Binder design against a Streptomyces DUF4279 protein

The binder covers a surface formed by two strands, their adjoining loops and a short helix in a DUF4279 domain-containing protein from Streptomyces. Two of the binder's strands pair with those of the target through backbone hydrogen bonds. All structures and binding effects here are computed estimates that only experiments could confirm.

Target sequence: MMTISAPSWDSPAAALLISGKDLAPQDVTRTLGITPSLTREPTAASRFRPGEGVWVVQVTARPGQGLDGALDELVGLVSGRLRGIQSLRESGLTVRIDLSGQVDGRARVPVSPHSLSRLAALALPLSFTTRAVPSERSEEAWDWLPEADGSHRTPESDPDEETHPPAAASSTSASASCPSWPRTAPN

Starting binder, 68 residues: MTRIKFTVEKLERLENGDLYWEEEKEGVRVTIIRRPDDGELTVDFTFPPDADPEAELDIDLSKLLAAQ

Each candidate is made from the best design so far, called the reference, and compared with it. Substitutions are always in the binder.

1. Problem: What happens to predicted binding when the binder carries E24V? Solution: It probably improves, and V24 is kept. Neither side chain makes steady contact with the target from this third-strand position. The binder shifts, its E56 gaining a salt bridge to target R131 and its S62 a backbone hydrogen bond to target L126. Valine suits strands, so the benefit may come indirectly through the fold.

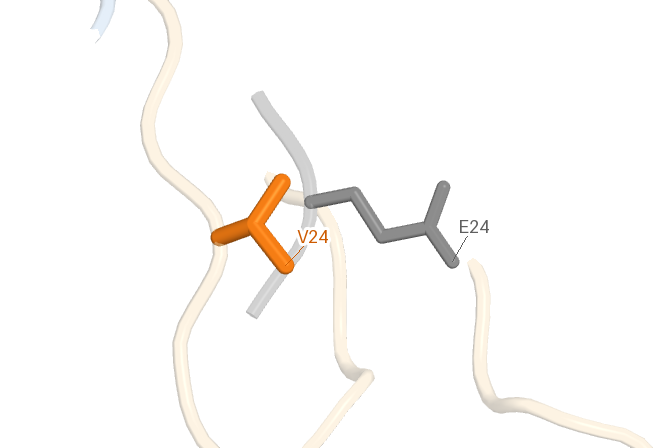
Position 24 with E24V, with no target residue near enough to draw; close-ups show old side chains in gray, new ones in orange and target residues in blue. Throughout, dashed lines are the polar contacts of just the one model drawn; the text follows the consensus of the predictions, so the two can differ.

2. Problem: Would L41V+E56I+D58E be preferred over the reference? Solution: No, the reference is predicted to bind far better. In the binder's pairing strands, V41 keeps the leucine's contacts with target V111 and L116. I56 gives up the salt bridge to target R131 and lies against target F48 and W144, while E58 leaves target W144 for R96 and S127. These new partners suggest a displaced strand, though no single substitution can be blamed.

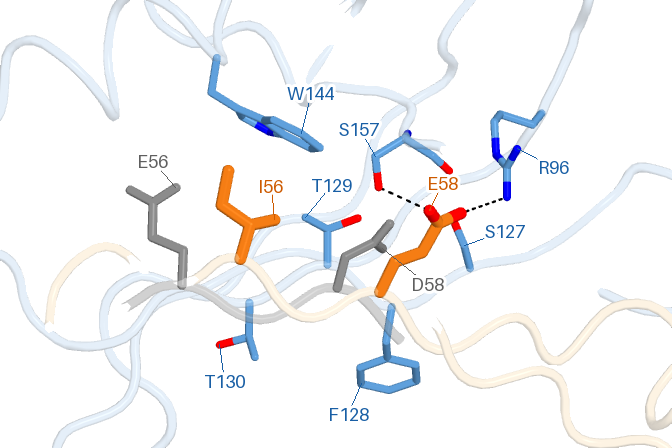
D58E and E56I, with target residues including R96, S127 and W144.

3. Problem: Does D44Y+F45Y strengthen predicted binding? Solution: No, it becomes far weaker, and the candidate cannot be placed reliably on the target. In the reference, binder D44 forms salt bridges with target R106 and R108, while binder F45 nestles against target W9, A107, V109 and T130. Removing the charge or adding a hydroxyl in this largely nonpolar pocket could each be costly.

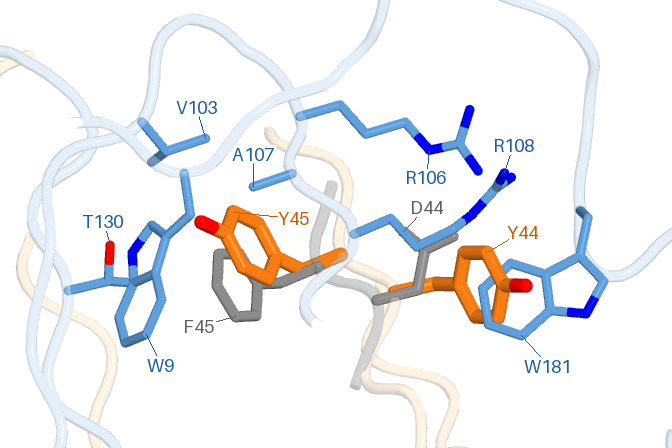
F45Y and D44Y laid onto the reference pose, with target residues including W9, R106, R108 and T130.

4. Problem: How does predicted binding respond to L61Q? Solution: It probably stays level, and the reference stands. Binder L61, in the loop before the helix, touches target L126 and F128 and bonds to the L126 backbone. Glutamine loses that bond and the F128 contact, but touches target L119 and L126 and hydrogen-bonds to the backbone of target L119, A120 and L124. The polar gains may offset the losses.

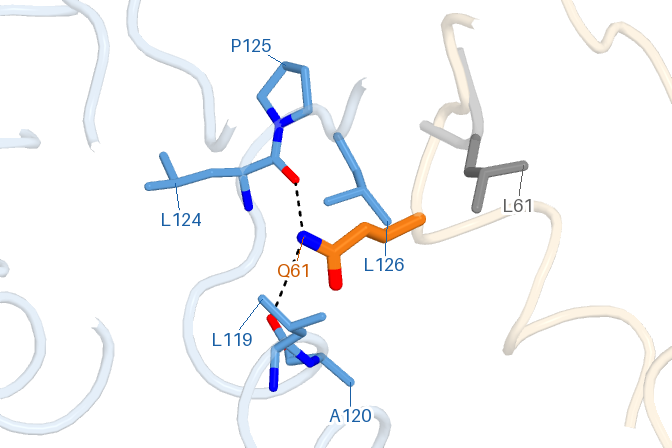
L61Q, with the old binder laid onto the new pose beside target L119, A120, L124 and L126.

5. Problem: Would F45T+L61Q+L65V be favored over the reference? Solution: No, neither is predicted to bind better, so the reference stays. Binder T45 keeps the backbone bond to target A107 but packs only against T130. Q61 again finds target backbone partners, and V65 loses the binder helix's contacts with target L119, A120 and L126. New contacts from binder L41, F47 and P53 may compensate, so the ring at 45 appears dispensable in this combination.

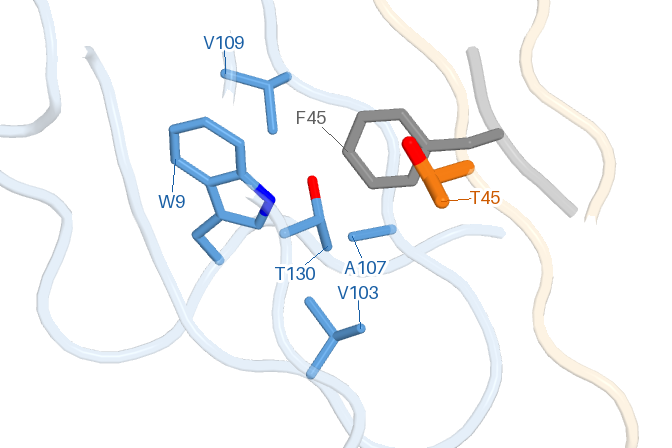
F45T, with target W9, V103, A107, V109 and T130.

6. Problem: Does E40K+D44S tighten predicted binding? Solution: No, it gets much weaker. Binder K40 rests on target P110 as the glutamate did, but S44 only grazes the target and forms no salt bridges to its R106 and R108. Both substitutions make this strand more positive beside those arginines, a plausible reason for the decline.

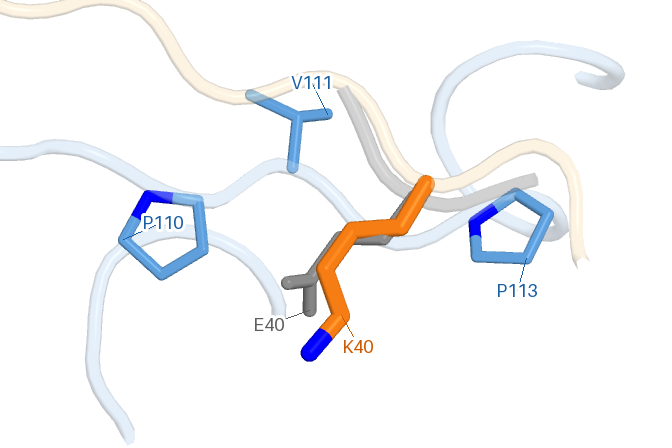
E40K, with the old binder laid onto the new pose beside target P110, V111 and P113.

7. Problem: What happens to predicted binding with R29Q+F45V? Solution: It probably deteriorates. Q29, in the binder's fourth strand, removes a positive charge near target R106, which ought to help. However, V45 keeps only its backbone bond to target A107, and binder D44 loses its salt bridge to target R108. Lost packing may contribute, but the level result with T45 shows that side-chain size alone cannot explain this.

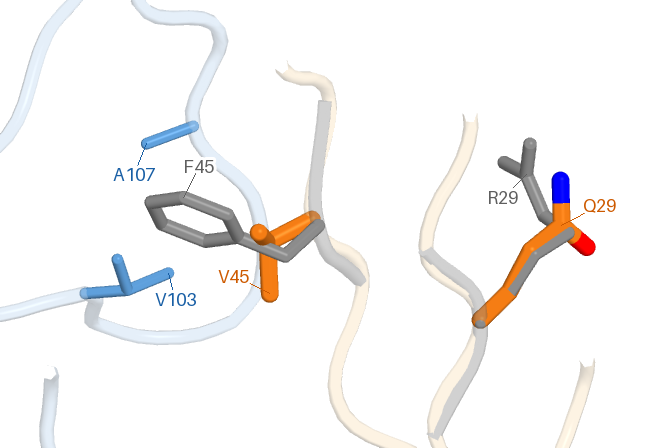
F45V and R29Q, with the old binder laid onto the new pose beside target V103 and A107.

8. Problem: Would T46S be preferred over the reference? Solution: No, their predicted binding is about equal, and T46 stays. At the end of a binder pairing strand, the threonine only brushes target G105 and R106. Serine settles against R106, while binder E56 loses its salt bridge to target R131. Exchanging these small, neutral side chains seems to matter little overall.

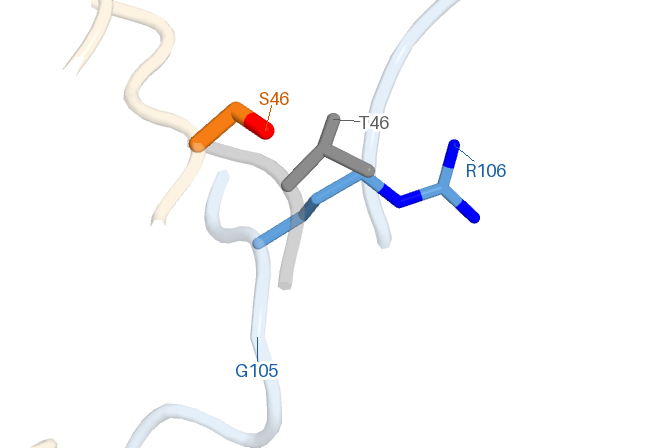
T46S, with target G105 and R106.

9. Problem: Does E23A+T46D strengthen predicted binding? Solution: Yes, and both substitutions are carried forward. A23, in the binder's third strand, gives up only a glancing contact with target H164. Binder D46 lies against target R106. Serine did so without benefit, so the negative charge may be what helps, although no salt bridge appears and A23 could also contribute.

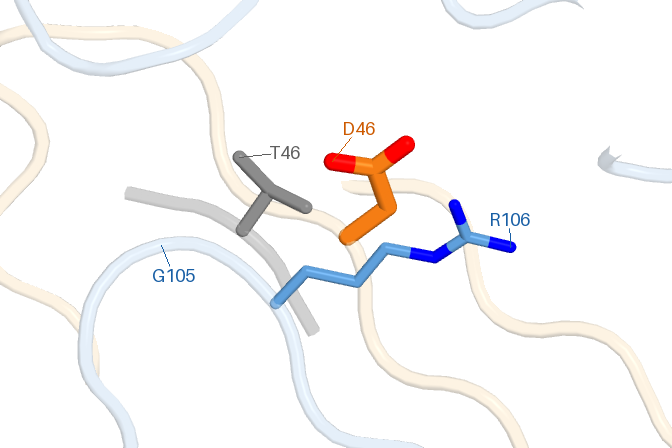
T46D, with target G105 and R106.

10. Problem: What happens to predicted binding with E40M+T42Y+F47W? Solution: It probably improves, making this the new reference. Along one binder strand, M40 extends its contact from target P110 to V111, S112 and P113, and Y42 covers target P110 as well as R108. In the following loop, W47 retains target V103, G105 and T130 and adds R131 and A132. Broader packing plausibly outweighs binder D44's lost salt bridge to target R106, but the credit cannot be divided.

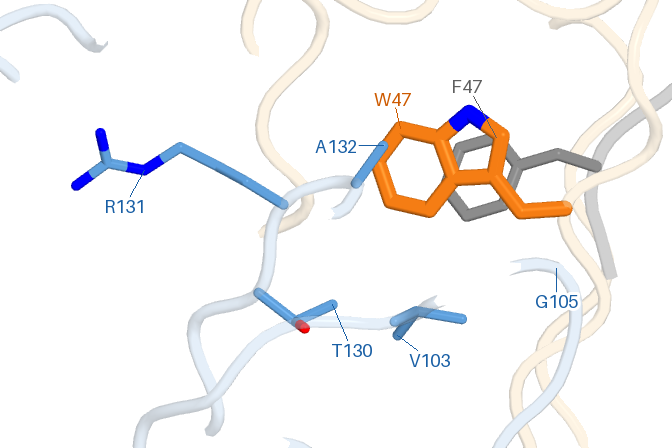
F47W, with the old binder laid onto the new pose beside target V103, G105, T130, R131 and A132.

11. Problem: Would A55F be chosen over the reference? Solution: No, the reference is predicted to bind much better. The alanine, in the binder loop between the pairing strands, only skims target T130, R131 and A132. Phenylalanine presses on T130, while binder F45 loses target V103 and T130, and W47 loses target R131. The ring seems to crowd an occupied space and push the binder aside.

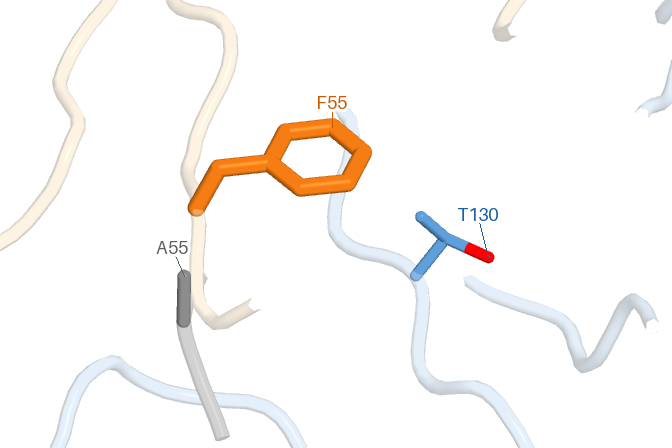
A55F, with the old binder laid onto the new pose beside target T130.

12. Problem: Does M1Q+K5R+S62A improve predicted binding? Solution: No, it gets weaker. Binder position 1 has no steady target contact either way, but R5, in the first strand, comes near the like charges of target R49 and R96. At the start of the binder helix, S62 touches target P125 and bonds to the L126 backbone through both its hydroxyl and its own backbone. Alanine loses all this. Either repulsion or the lost anchor could be responsible.

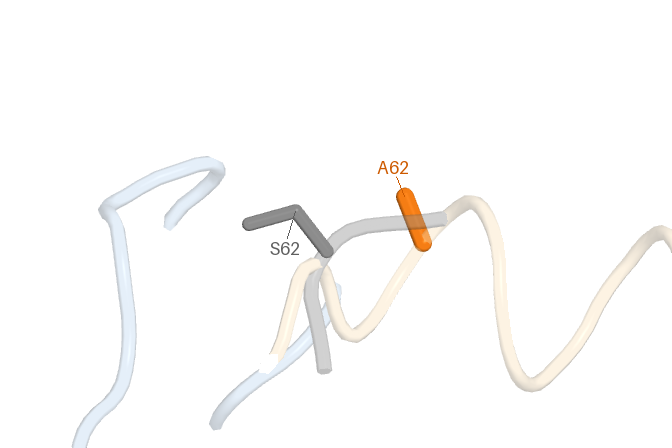
S62A, with the old binder laid onto the new pose and no target residue near enough to draw.

13. Problem: How does predicted binding change with F6G+E12R+P53Q? Solution: It probably deteriorates sharply. Binder positions 6 and 12, in the first two strands, have no steady target contact before or after, though glycine may loosen the fold. In the binder loop, Q53 forms a backbone bond with target A132, which the proline only brushed. Binder L57 switches its backbone partner from target T130 to F128, suggesting that the strand slips out of register.

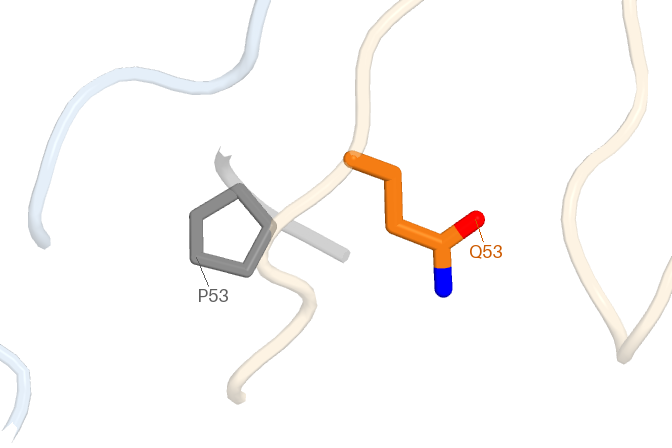
P53Q, with the old binder laid onto the new pose and no target residue near enough to draw.

14. Problem: Would L14R be preferred over the reference? Solution: No, neither is predicted to bind better, and L14 stays. Neither side chain makes lasting contact with the target from the binder's second strand, which probably explains why the added charge is tolerated.

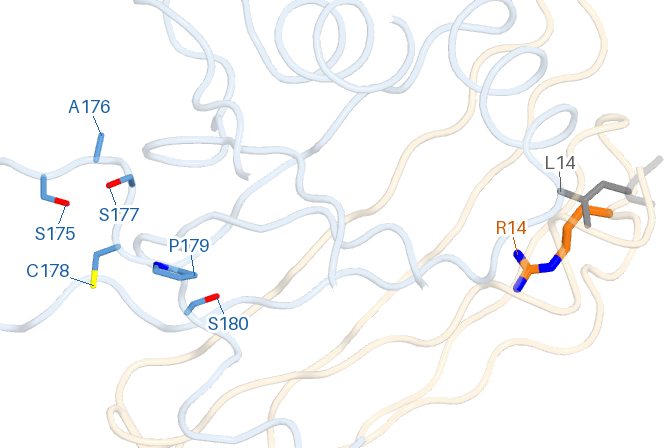
L14R, with target residues S175 through S180.

15. Problem: Does L57M strengthen predicted binding? Solution: No, it weakens. Both side chains in this binder pairing strand lie against target T130, and the backbone bond to it survives. Binder F45 even gains contact with target F128, so the contacts do not explain the loss. Flexible methionine may simply fit less snugly than branched leucine.

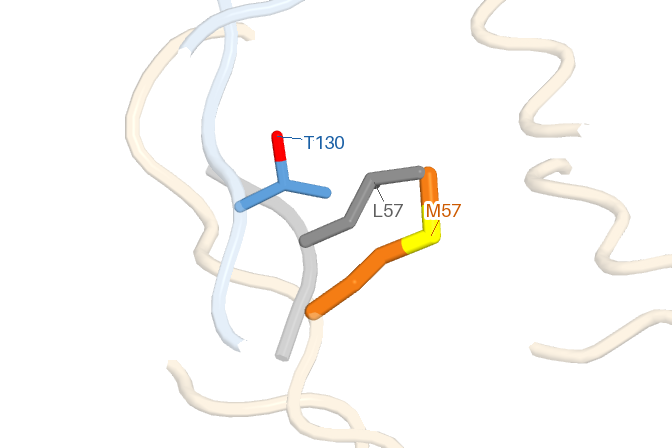
L57M, with target T130.

16. Problem: What happens to predicted binding with R3L+D46Q+S62W? Solution: It probably deteriorates greatly. Binder position 3, in the first strand, has no steady target contact in either form. Q46 still touches target R106 but lacks the complementary charge. W62 loses the serine's hold on target P125 and L126, and binder L57 loses its backbone bond to target T130. As with alanine, losing the anchor at 62 may matter, though its effect is not isolated.

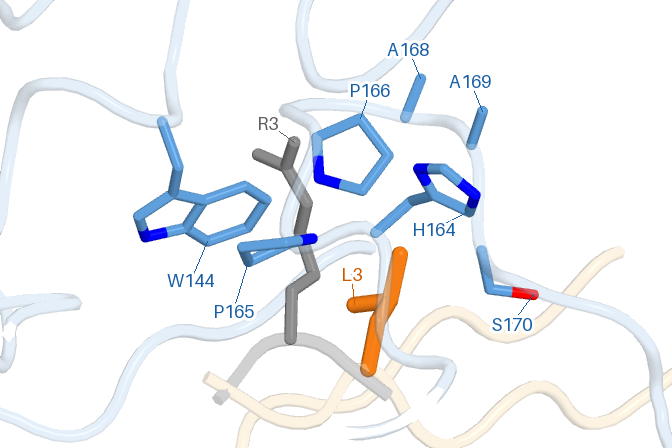
R3L, with target residues including W144, H164, P165 and P166.

The best design is candidate 10, which carries E23A+E24V+E40M+T42Y+T46D+F47W and is predicted to bind far better than the starting binder.

Final sequence: MTRIKFTVEKLERLENGDLYWEAVKEGVRVTIIRRPDDGMLYVDFDWPPDADPEAELDIDLSKLLAAQ

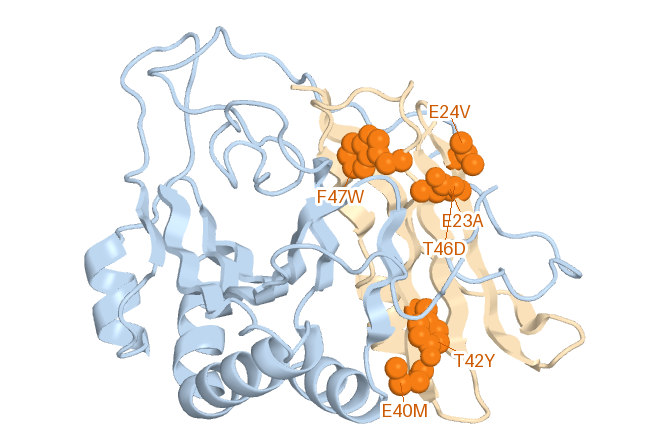
The whole final complex, with the target in pale blue, the binder in pale orange and side chains that differ from the start as orange spheres.

The predictions favor a binder that keeps both strand pairings in register: binder L41, V43, F45 and W47 with target V111, V109, A107 and G105, and binder L57, I59 and L61 with target T130, F128 and L126. They favor broad packing from methionine at 40, tyrosine at 42 and tryptophan at 47, tested only together, and aspartates at 44 and 46 facing target R108 and R106. Leucine is preferred to methionine at 57, a small residue suits 55, and serine at 62 appears to anchor the helix. Phenylalanine at 45 fills a largely nonpolar pocket, although threonine is tolerated in one combination, and 61 accepts leucine or glutamine. Away from the interface, valine at 24 is favored over glutamate.

The predictions argue against bulk at binder position 55 and, less firmly because other substitutions accompany them, against removing the acid at 44, replacing S62 or adding positive charge near the target's arginines.